# Nanobody swaps against a Legionella israelensis DUF2188 domain-containing protein

Target sequence: MKGKCYSKINDLKKEKRMEAYHVFPHETKGWEVRKTNAREASGYFKTKQAAIDSARALSQAEGIELFIHDRKNKIDEKR

Starting nanobody (numbered sequentially, like the target): QVQLVESGGGLVQAGGSLRLSCAASESISSFAAMGWFRQAPGPEREFVATIISEGGLTYYRNSVKGRFTISRDNAKNTVYLQMNNMKPEDTAVYYCAAIRYGGGTYRGRYDYWGQGTQVTVSS

Predicted complex (target, then binder):
Amino acid sequence: MKGKCYSKINDLKKEKRMEAYHVFPHETKGWEVRKTNAREASGYFKTKQAAIDSARALSQAEGIELFIHDRKNKIDEKR
Amino acid sequence: QVQLVESGGGLVQAGGSLRLSCAASESISSFAAMGWFRQAPGPEREFVATIISEGGLTYYRNSVKGRFTISRDNAKNTVYLQMNNMKPEDTAVYYCAAIRYGGGTYRGRYDYWGQGTQVTVSS
Repeated sequence: MKGKCYSKINDLKKEKRMEAYHVFPHETKGWEVRKTNAREASGYFKTKQAAIDSARALSQAEGIELFIHDRKNKIDEKR
Repeated sequence: QVQLVESGGGLVQAGGSLRLSCAASESISSFAAMGWFRQAPGPEREFVATIISEGGLTYYRNSVKGRFTISRDNAKNTVYLQMNNMKPEDTAVYYCAAIRYGGGTYRGRYDYWGQGTQVTVSS
């Protein structure tokens, strides 16, 4: 058996230059779709499903990955 | 099951205009997004435009912004691509595609695709 310090997910997070779309909950606007390092959200959606389906459209249009977050994660505290 | 049929392709001179239509076999209100892709001679199909049903948000490939407009007509179950000020580099087979609400996974491609319509821009 073989373990490494990081998984495939960790590899993607270490590659800060890799563009992806992210779906986050938003405290007042429902759900946010945002591209990595974008100054502004691509859109806000009232339901998680609408955000996911819309983000999937964008991620496939640009050929980049999509990550779904159930909580606002600690990434925000470093901005 | 779901069928998307493109029409309106053809030959147009540079600087001209053309409108593509994509008719769906069911109500387009069941789709979260619809869009247009194109493939020229070469290895890769490229994104052109998409319209997101909630909010009516539209997104465009940078090279077509200001020249192309995507729109939808729910009563006709049809999505349109109005192409103005066309250039030879717009020559391609154009494909309509759609994502159904709750139908696919976030890692999947668009759920449904048409067979394509040829657009040729002569200089």

All structures and outcomes here were computed, with a model's prediction standing in for any assay.

## Step 1: Thr105→Val, Gly108→Tyr, Asp111→Glu

The starting nanobody served as the template, and three swaps went into its CDR3. Thr105 had made a backbone hydrogen bond to target Arg56, Gly108 had grazed Arg56 and Gln60, and Asp111 had formed a salt bridge with Arg56.

From what the model said, the combination likely diminished binding greatly, and the template was kept. The variant had no reliable pose from which to read contacts. All three positions faced the same arginine, so their effects could not be separated.

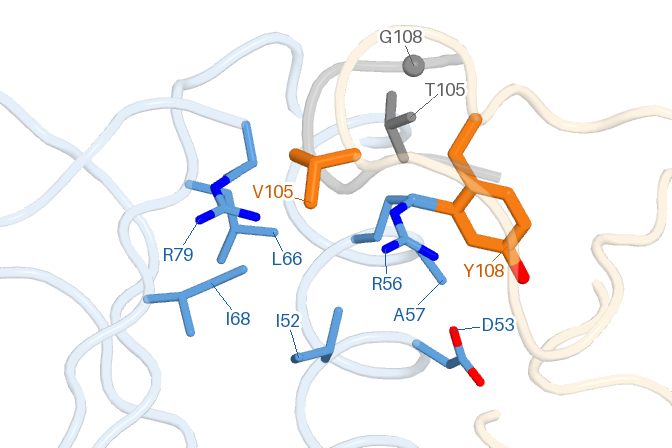
Gly108→Tyr and Thr105→Val near target Asp53, Arg56 and Ala57, with old side chains in gray, new ones in orange and target residues in blue. In every panel, a dashed line is a polar contact in that particular model; the text follows the consensus of the predictions, so the two can differ.

## Step 2: Tyr59→Val

Tyr59, in the binder's CDR2, had hydrogen-bonded to the backbone of target Ser42 and packed against Ser42 and Leu58.

If tested, the valine variant would be expected to come out ahead, and it became the template. Val59 only brushed target Leu58 and Glu62, but binder Leu57 now packed against Ser42 and Leu58. Removing the large ring may have let that leucine settle between the target's strand and helix, making up for the lost hydrogen bond.

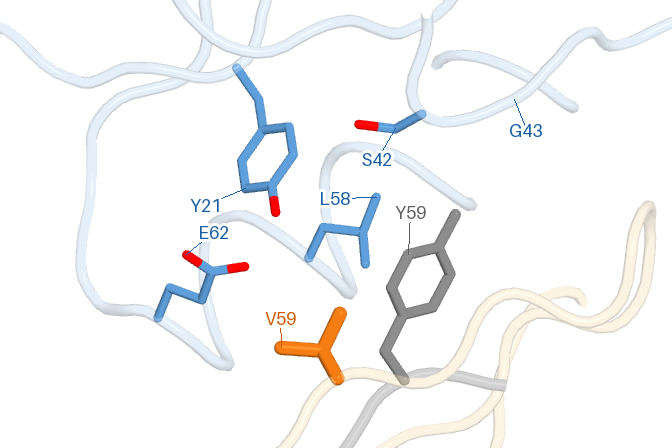
Tyr59→Val beside target Ser42, Leu58 and Glu62.

## Step 3: Ala32→Phe

Ala32, in the binder's CDR1, had rested its methyl group against Asp53 on the target helix.

With phenylalanine there, predicted affinity fell sharply, and the swap was dropped. The model could not place the variant with confidence. A spot that fitted a methyl group probably had too little room for a benzyl group.

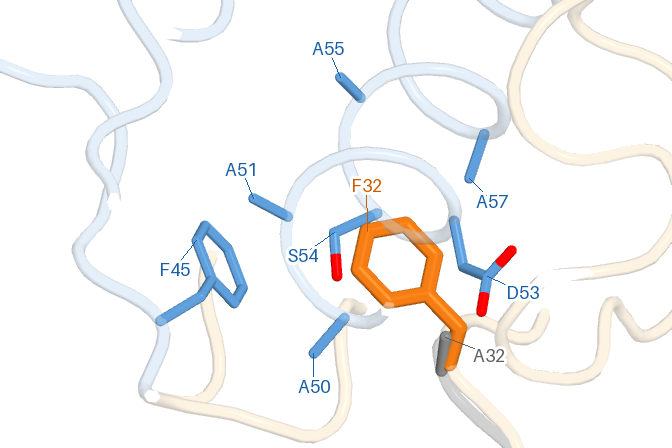
Ala32→Phe, laid onto the earlier pose, near target Phe45, Asp53, Ser54 and Ala57.

## Step 4: Gly108→Val

Gly108, in CDR3, had made only glancing contact with target Arg56 and Gln60.

The computed verdict was a much worse binder, so the glycine stayed. Val108 made a backbone hydrogen bond to Gln60, but binder Arg107 now lay close to target Arg56, bringing like charges together. Glycine allows backbone shapes that a branched residue resists, so valine may have bent the loop into a less favorable arrangement.

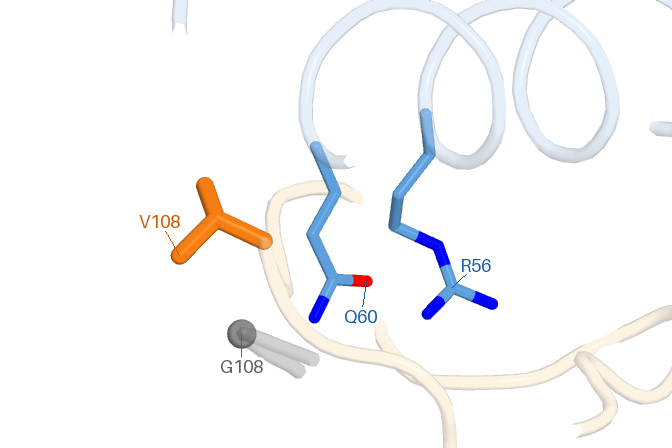
Gly108→Val beside target Arg56 and Gln60.

## Step 5: Ala33→Asp, Arg107→Gln, Tyr110→Phe

Ala33 in CDR1 had lightly touched target Ala57, and Arg107 in CDR3 had just reached Arg56. Tyr110, also in CDR3, had packed against Ala57 and Gln60 and hydrogen-bonded to the Ala57 backbone.

By the model's account, these swaps likely weakened binding a great deal, and none was kept. No dependable pose emerged. Placing a carboxylate beside a nonpolar alanine and removing the tyrosine hydroxyl were both plausible costs, though neither was tried alone.

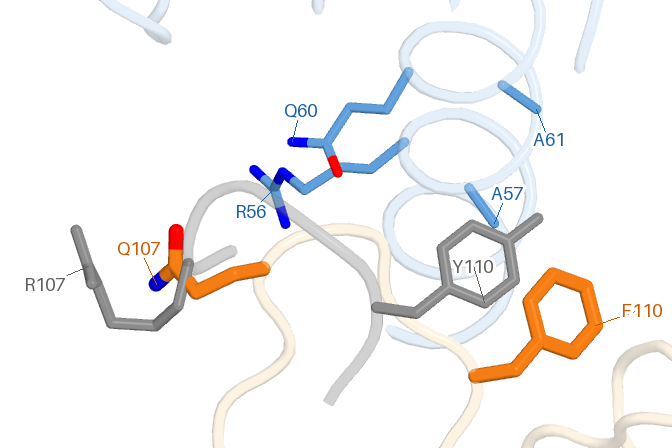
Arg107→Gln and Tyr110→Phe near target Arg56, Ala57, Gln60 and Ala61.

## Step 6: Tyr101→Leu, Gly102→Phe, Tyr106→Phe

In the template's CDR3, Tyr101 had lain against target Ala50, Gly102 had made a backbone hydrogen bond to Asp53, and Tyr106 had packed on Arg56.

In a test, this variant would be expected to finish far behind the template, which stayed in place. Its position on the target was uncertain. Adding a ring at Gly102, where the backbone itself approached the helix, was the most drastic change, but the other swaps may have contributed.

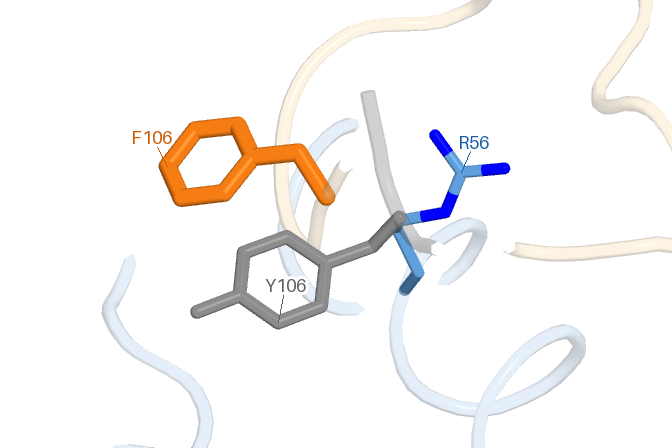
Tyr106→Phe beside target Arg56.

## Step 7: Leu57→Pro

Leu57, in the binder's CDR2, had packed against target Ser42 and Leu58 since step 2.

Where proline replaced it, modelled affinity dropped steeply, so the leucine was retained. The variant found no convincing pose. Proline has a shorter reach, lacks a backbone NH and restricts the chain, so it could have both removed the packing and distorted CDR2.

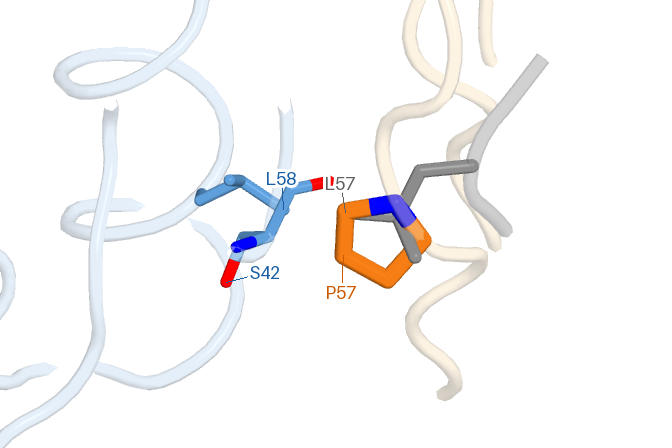
Leu57→Pro next to target Ser42 and Leu58.

## Step 8: Ala32→Tyr, Glu54→Asp, Ile99→Glu

Binder Ala32 had sat against target Asp53. Glu54 in CDR2 had packed on Phe45 and hydrogen-bonded to the Lys46 backbone, while Ile99 in CDR3 had covered Asp53, Arg56 and Ala57.

The prediction marked this as a far poorer binder, and it was set aside. No trustworthy complex was obtained. A ring at position 32 echoed step 3, and Glu99 would have put negative charge near target Asp53 in place of a hydrophobic contact. Either could have hurt, as could the shorter acid at 54.

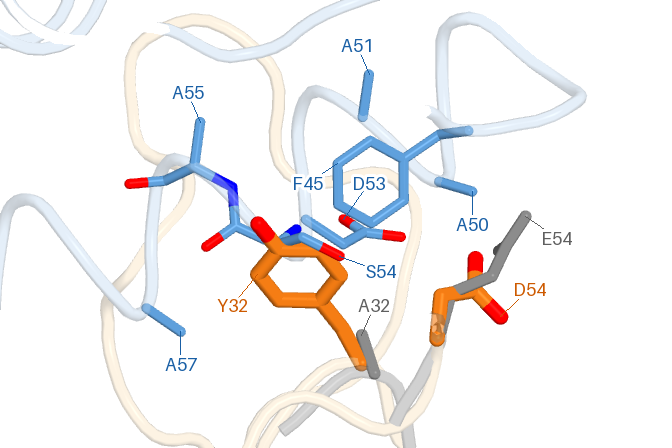
Ala32→Tyr and Glu54→Asp, laid onto the earlier pose, near target Phe45, Asp53 and Ser54.

## Step 9: Tyr101→Arg, Gly104→Asn, Arg109→Pro

Within CDR3, Tyr101 had packed on target Ala50, Gly104 had lacked any consistent target contact, and Arg109 had made a backbone hydrogen bond to Arg56.

According to the model, the trio likely enhanced binding, and all three entered the template. Arg101 grazed target Asp53, Asn104 still had no lasting contact, and Pro109 kept the bond to Arg56. Binder Gly103 gained a backbone hydrogen bond to target Gln49. Proline may have stiffened the loop while removing a positive charge near Arg56, and Arg101 may have suited the acidic Asp53, but no single swap could be credited.

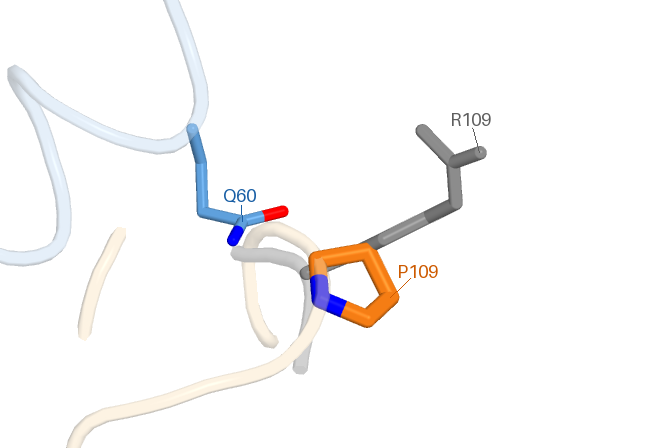
Arg109→Pro beside target Gln60.

## Step 10: Ile99→His, Arg101→His, Pro109→Gln

Binder Ile99 had packed against target Asp53, Arg56 and Ala57. Arg101 had brushed Asp53, and Pro109 had bonded to Arg56 through its backbone.

Put to a test, this set would be predicted to trail the template by a wide margin, and it was discarded. The model settled on no clear pose. As in step 8, a more polar residue had replaced Ile99, which hinted at a need for nonpolar packing there, although two other swaps accompanied it each time.

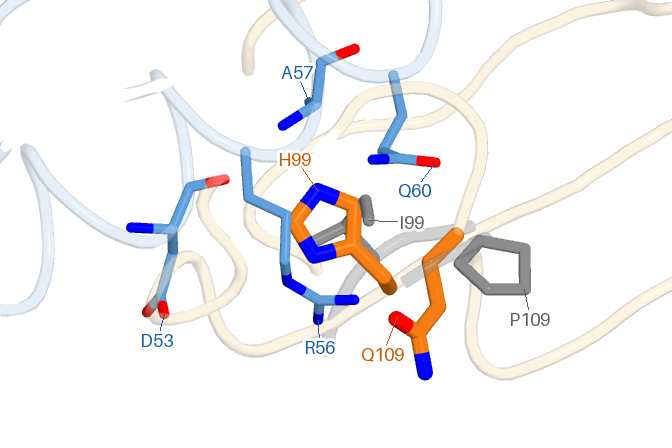
Ile99→His and Pro109→Gln, laid onto the earlier pose, near target Asp53, Arg56, Ala57 and Gln60.

## Step 11: Gly108→Ala

In the current template, Gly108 still only skimmed target Arg56 and Gln60.

With a methyl group added, computed affinity fell a long way, and the template was unchanged. Ala108 made a backbone hydrogen bond to Gln60, as valine had, while binder Gly103 lost its bond to Gln49. Since even alanine was costly, the loop probably depended on glycine's backbone freedom, which its sparse contacts had not revealed.

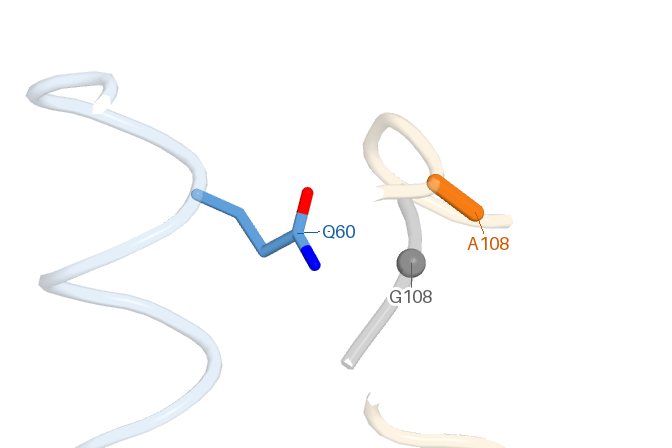
Gly108→Ala beside target Gln60.

## Step 12: Thr105→Leu, Tyr106→Ser, Gly108→His

Binder Thr105 had made a backbone hydrogen bond to target Arg56, Tyr106 had packed against Leu66 and Ile68, and Gly108 had lain loosely by Arg56 and Gln60.

The model rated the result a much weaker binder, and it went no further. Leu105 packed on Arg56, Ser106 had no stable contact, and His108 touched Arg56 and Gln60 only lightly. Binder Ile99 came away from Asp53 and Arg56, and the bond from Gly103 to target Gln49 disappeared. These scattered losses suggested that CDR3 had shifted, besides losing its aromatic contact with two hydrophobic residues.

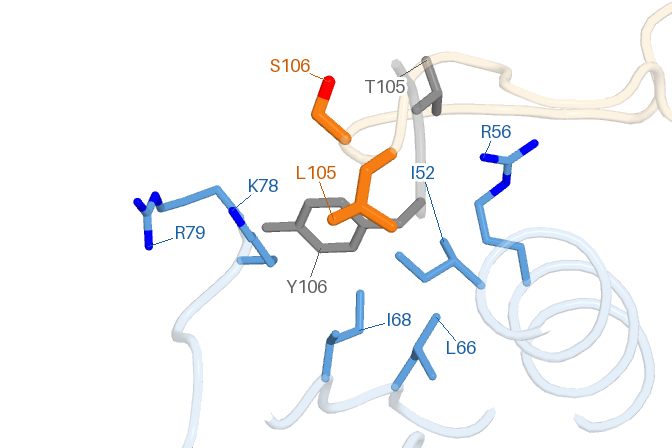
Thr105→Leu and Tyr106→Ser near target Arg56, Leu66 and Ile68.

## Step 13: Glu54→Asp, Thr105→Ala, Gly108→Met

Binder Glu54 had contacted target Phe45 and hydrogen-bonded to the Lys46 backbone. Thr105 had bonded to Arg56, and Gly108 had grazed Arg56 and Gln60.

Going by the model, these swaps likely reduced binding severely, so the template stood. Asp54 kept the Phe45 packing without the hydrogen bond. Ala105 brushed Arg56 and Gln60, and Met108 brushed only Gln60. Target Arg56 gained a backbone bond from binder Arg100 but lost its bonds to positions 105 and 109 and its salt bridge with Asp111. Binder Ile99 also left Asp53. This rearrangement fitted the earlier sensitivity of Gly108, without isolating it as the cause.

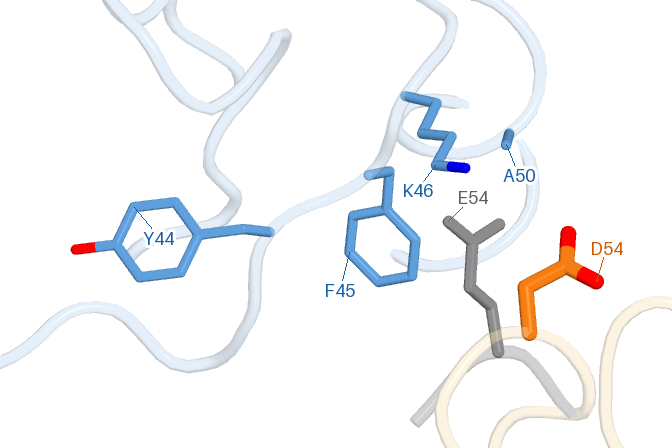
Glu54→Asp near target Phe45 and Lys46.

## Step 14: Ala32→Pro, Tyr106→Lys, Gly108→Val

Binder Ala32 had packed on target Asp53, Tyr106 had leaned on Leu66 and Ile68, and Gly108 had been at the edge of Arg56 and Gln60.

If assayed, this variant would be expected to land well behind the template, and it was not adopted. Pro32 still packed on Asp53, and Val108 remained a marginal contact. Lys106 merely grazed Arg56, whose backbone bond from binder Thr105 was lost. Val108 alone had been costly in an earlier template, and trading a hydrophobic contact for a positive charge near Arg56 may have added to the penalty.

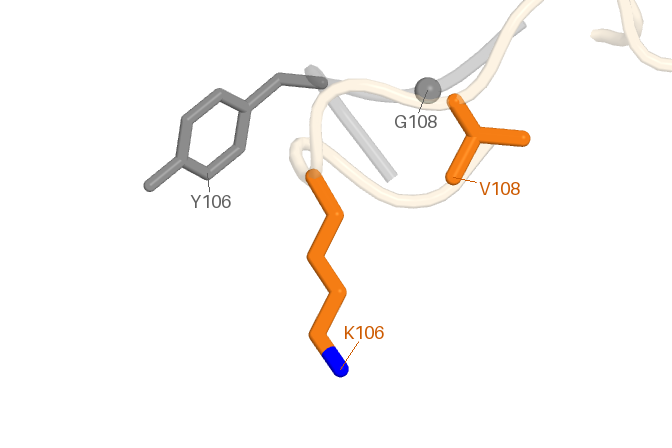
Tyr106→Lys and Gly108→Val, with the old binder laid onto the new pose and no target residue close enough to be drawn.

## Step 15: Ala32→Tyr

Ala32 of the binder's CDR1 had continued to sit against target Asp53.

With tyrosine as the sole swap, predicted affinity declined heavily, and alanine was kept. The variant could not be placed reliably. Both aromatic residues had now disrupted the pose on their own, whereas compact proline had preserved the Asp53 contact, so limited space was the likeliest explanation.

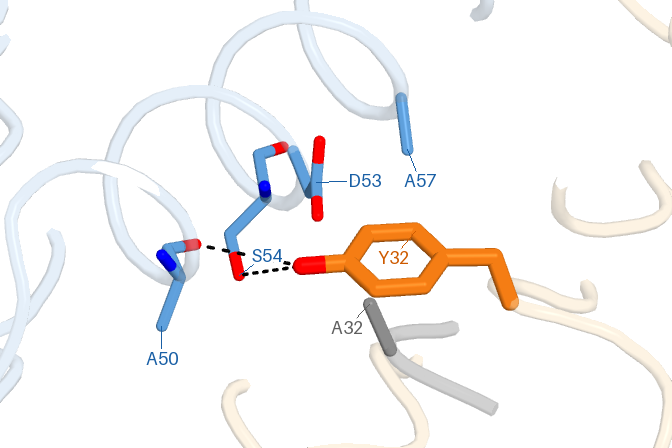
Ala32→Tyr near target Ala50, Asp53, Ser54 and Ala57.

## Step 16: Thr50→Val, Glu54→Val, Asp111→Trp

In CDR2, Thr50 had barely reached target Leu58, and Glu54 had packed on Phe45 and bonded to the Lys46 backbone. In CDR3, Asp111 had formed the salt bridge with Arg56.

The computed verdict was a better binder, and the variant became the template. Val50 packed on Leu58, and Val54 kept the Phe45 contact without the hydrogen bond. Trp111 gave up the salt bridge, covered Ala57, Gln60 and Ala61, and hydrogen-bonded to the Ala57 backbone. Binder Phe47 gained contact with Glu62, and Pro109 now packed on Arg56 and made a backbone bond to Gln60. Binder Leu57 lost Leu58, and Ile99 lost Asp53 and Arg56. Broader nonpolar coverage of the target probably outweighed the losses, though each swap's share remained unknown.

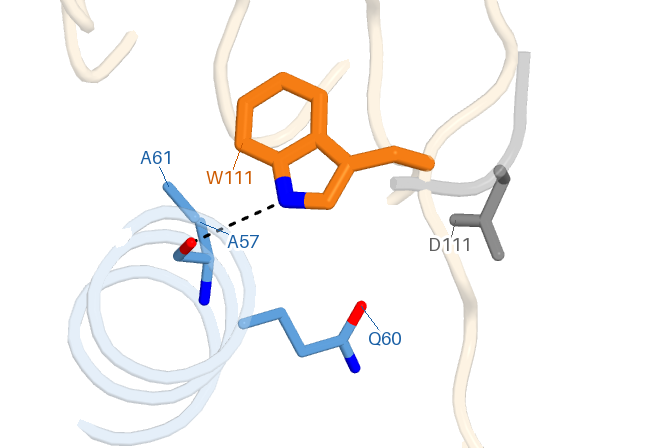
Asp111→Trp beside target Ala57, Gln60 and Ala61, with the old binder laid onto the new pose.

## The final design

The best design overall came from step 16 and carried Thr50→Val, Glu54→Val, Tyr59→Val, Tyr101→Arg, Gly104→Asn, Arg109→Pro and Asp111→Trp. It was predicted to bind far better than the start, with a confidently modelled interface.

Final sequence: QVQLVESGGGLVQAGGSLRLSCAASESISSFAAMGWFRQAPGPEREFVAVIISVGGLTVYRNSVKGRFTISRDNAKNTVYLQMNNMKPEDTAVYYCAAIRRGGNTYRGPYWYWGQGTQVTVSS

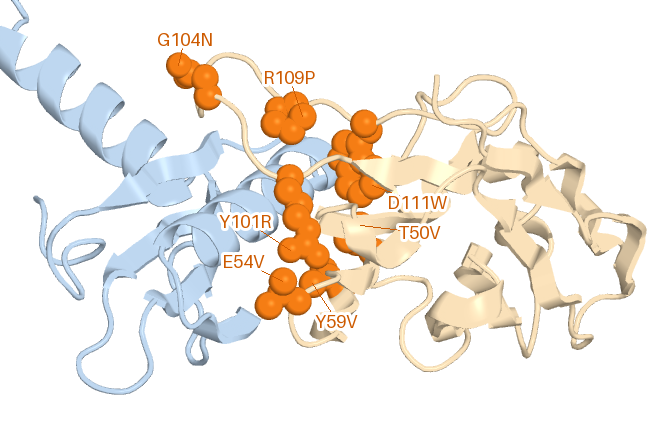
The whole final complex, with the target in pale blue, the binder in pale orange and the side chains that differ from the start as orange spheres.

## What the predictions favored for this target

The predictions favored nonpolar coverage of the target helix from Asp53 to Glu62 and the adjoining strand. In the binder's CDR2, aliphatic side chains did this work: Val50, Ile52 and Val59 met target Leu58, Ile52 and Val54 met Phe45, and Leu57 met Ser42. Framework Phe37 and Phe47 covered target Ala61. In CDR3, hydrophobic Ile99 lay on Ala57, aromatic Tyr110 and Trp111 on Gln60 and its surroundings, and Pro109 on Arg56. Hydrogen bonds ran from the Gly102 and Pro109 backbones to target Asp53 and Gln60, and from Trp111 to the Ala57 backbone. The starting salt bridge to Arg56 was dispensable in this setting.

The clearest things to avoid in the binder, on these predictions, were aromatic rings in place of Ala32, proline at 57, and any side chain at Gly108, where even alanine was penalized. Polar residues at 99, bulk at 102 and changes to Thr105 or Tyr106 also appeared only in much poorer designs, but always alongside other swaps, so those cautions were less certain.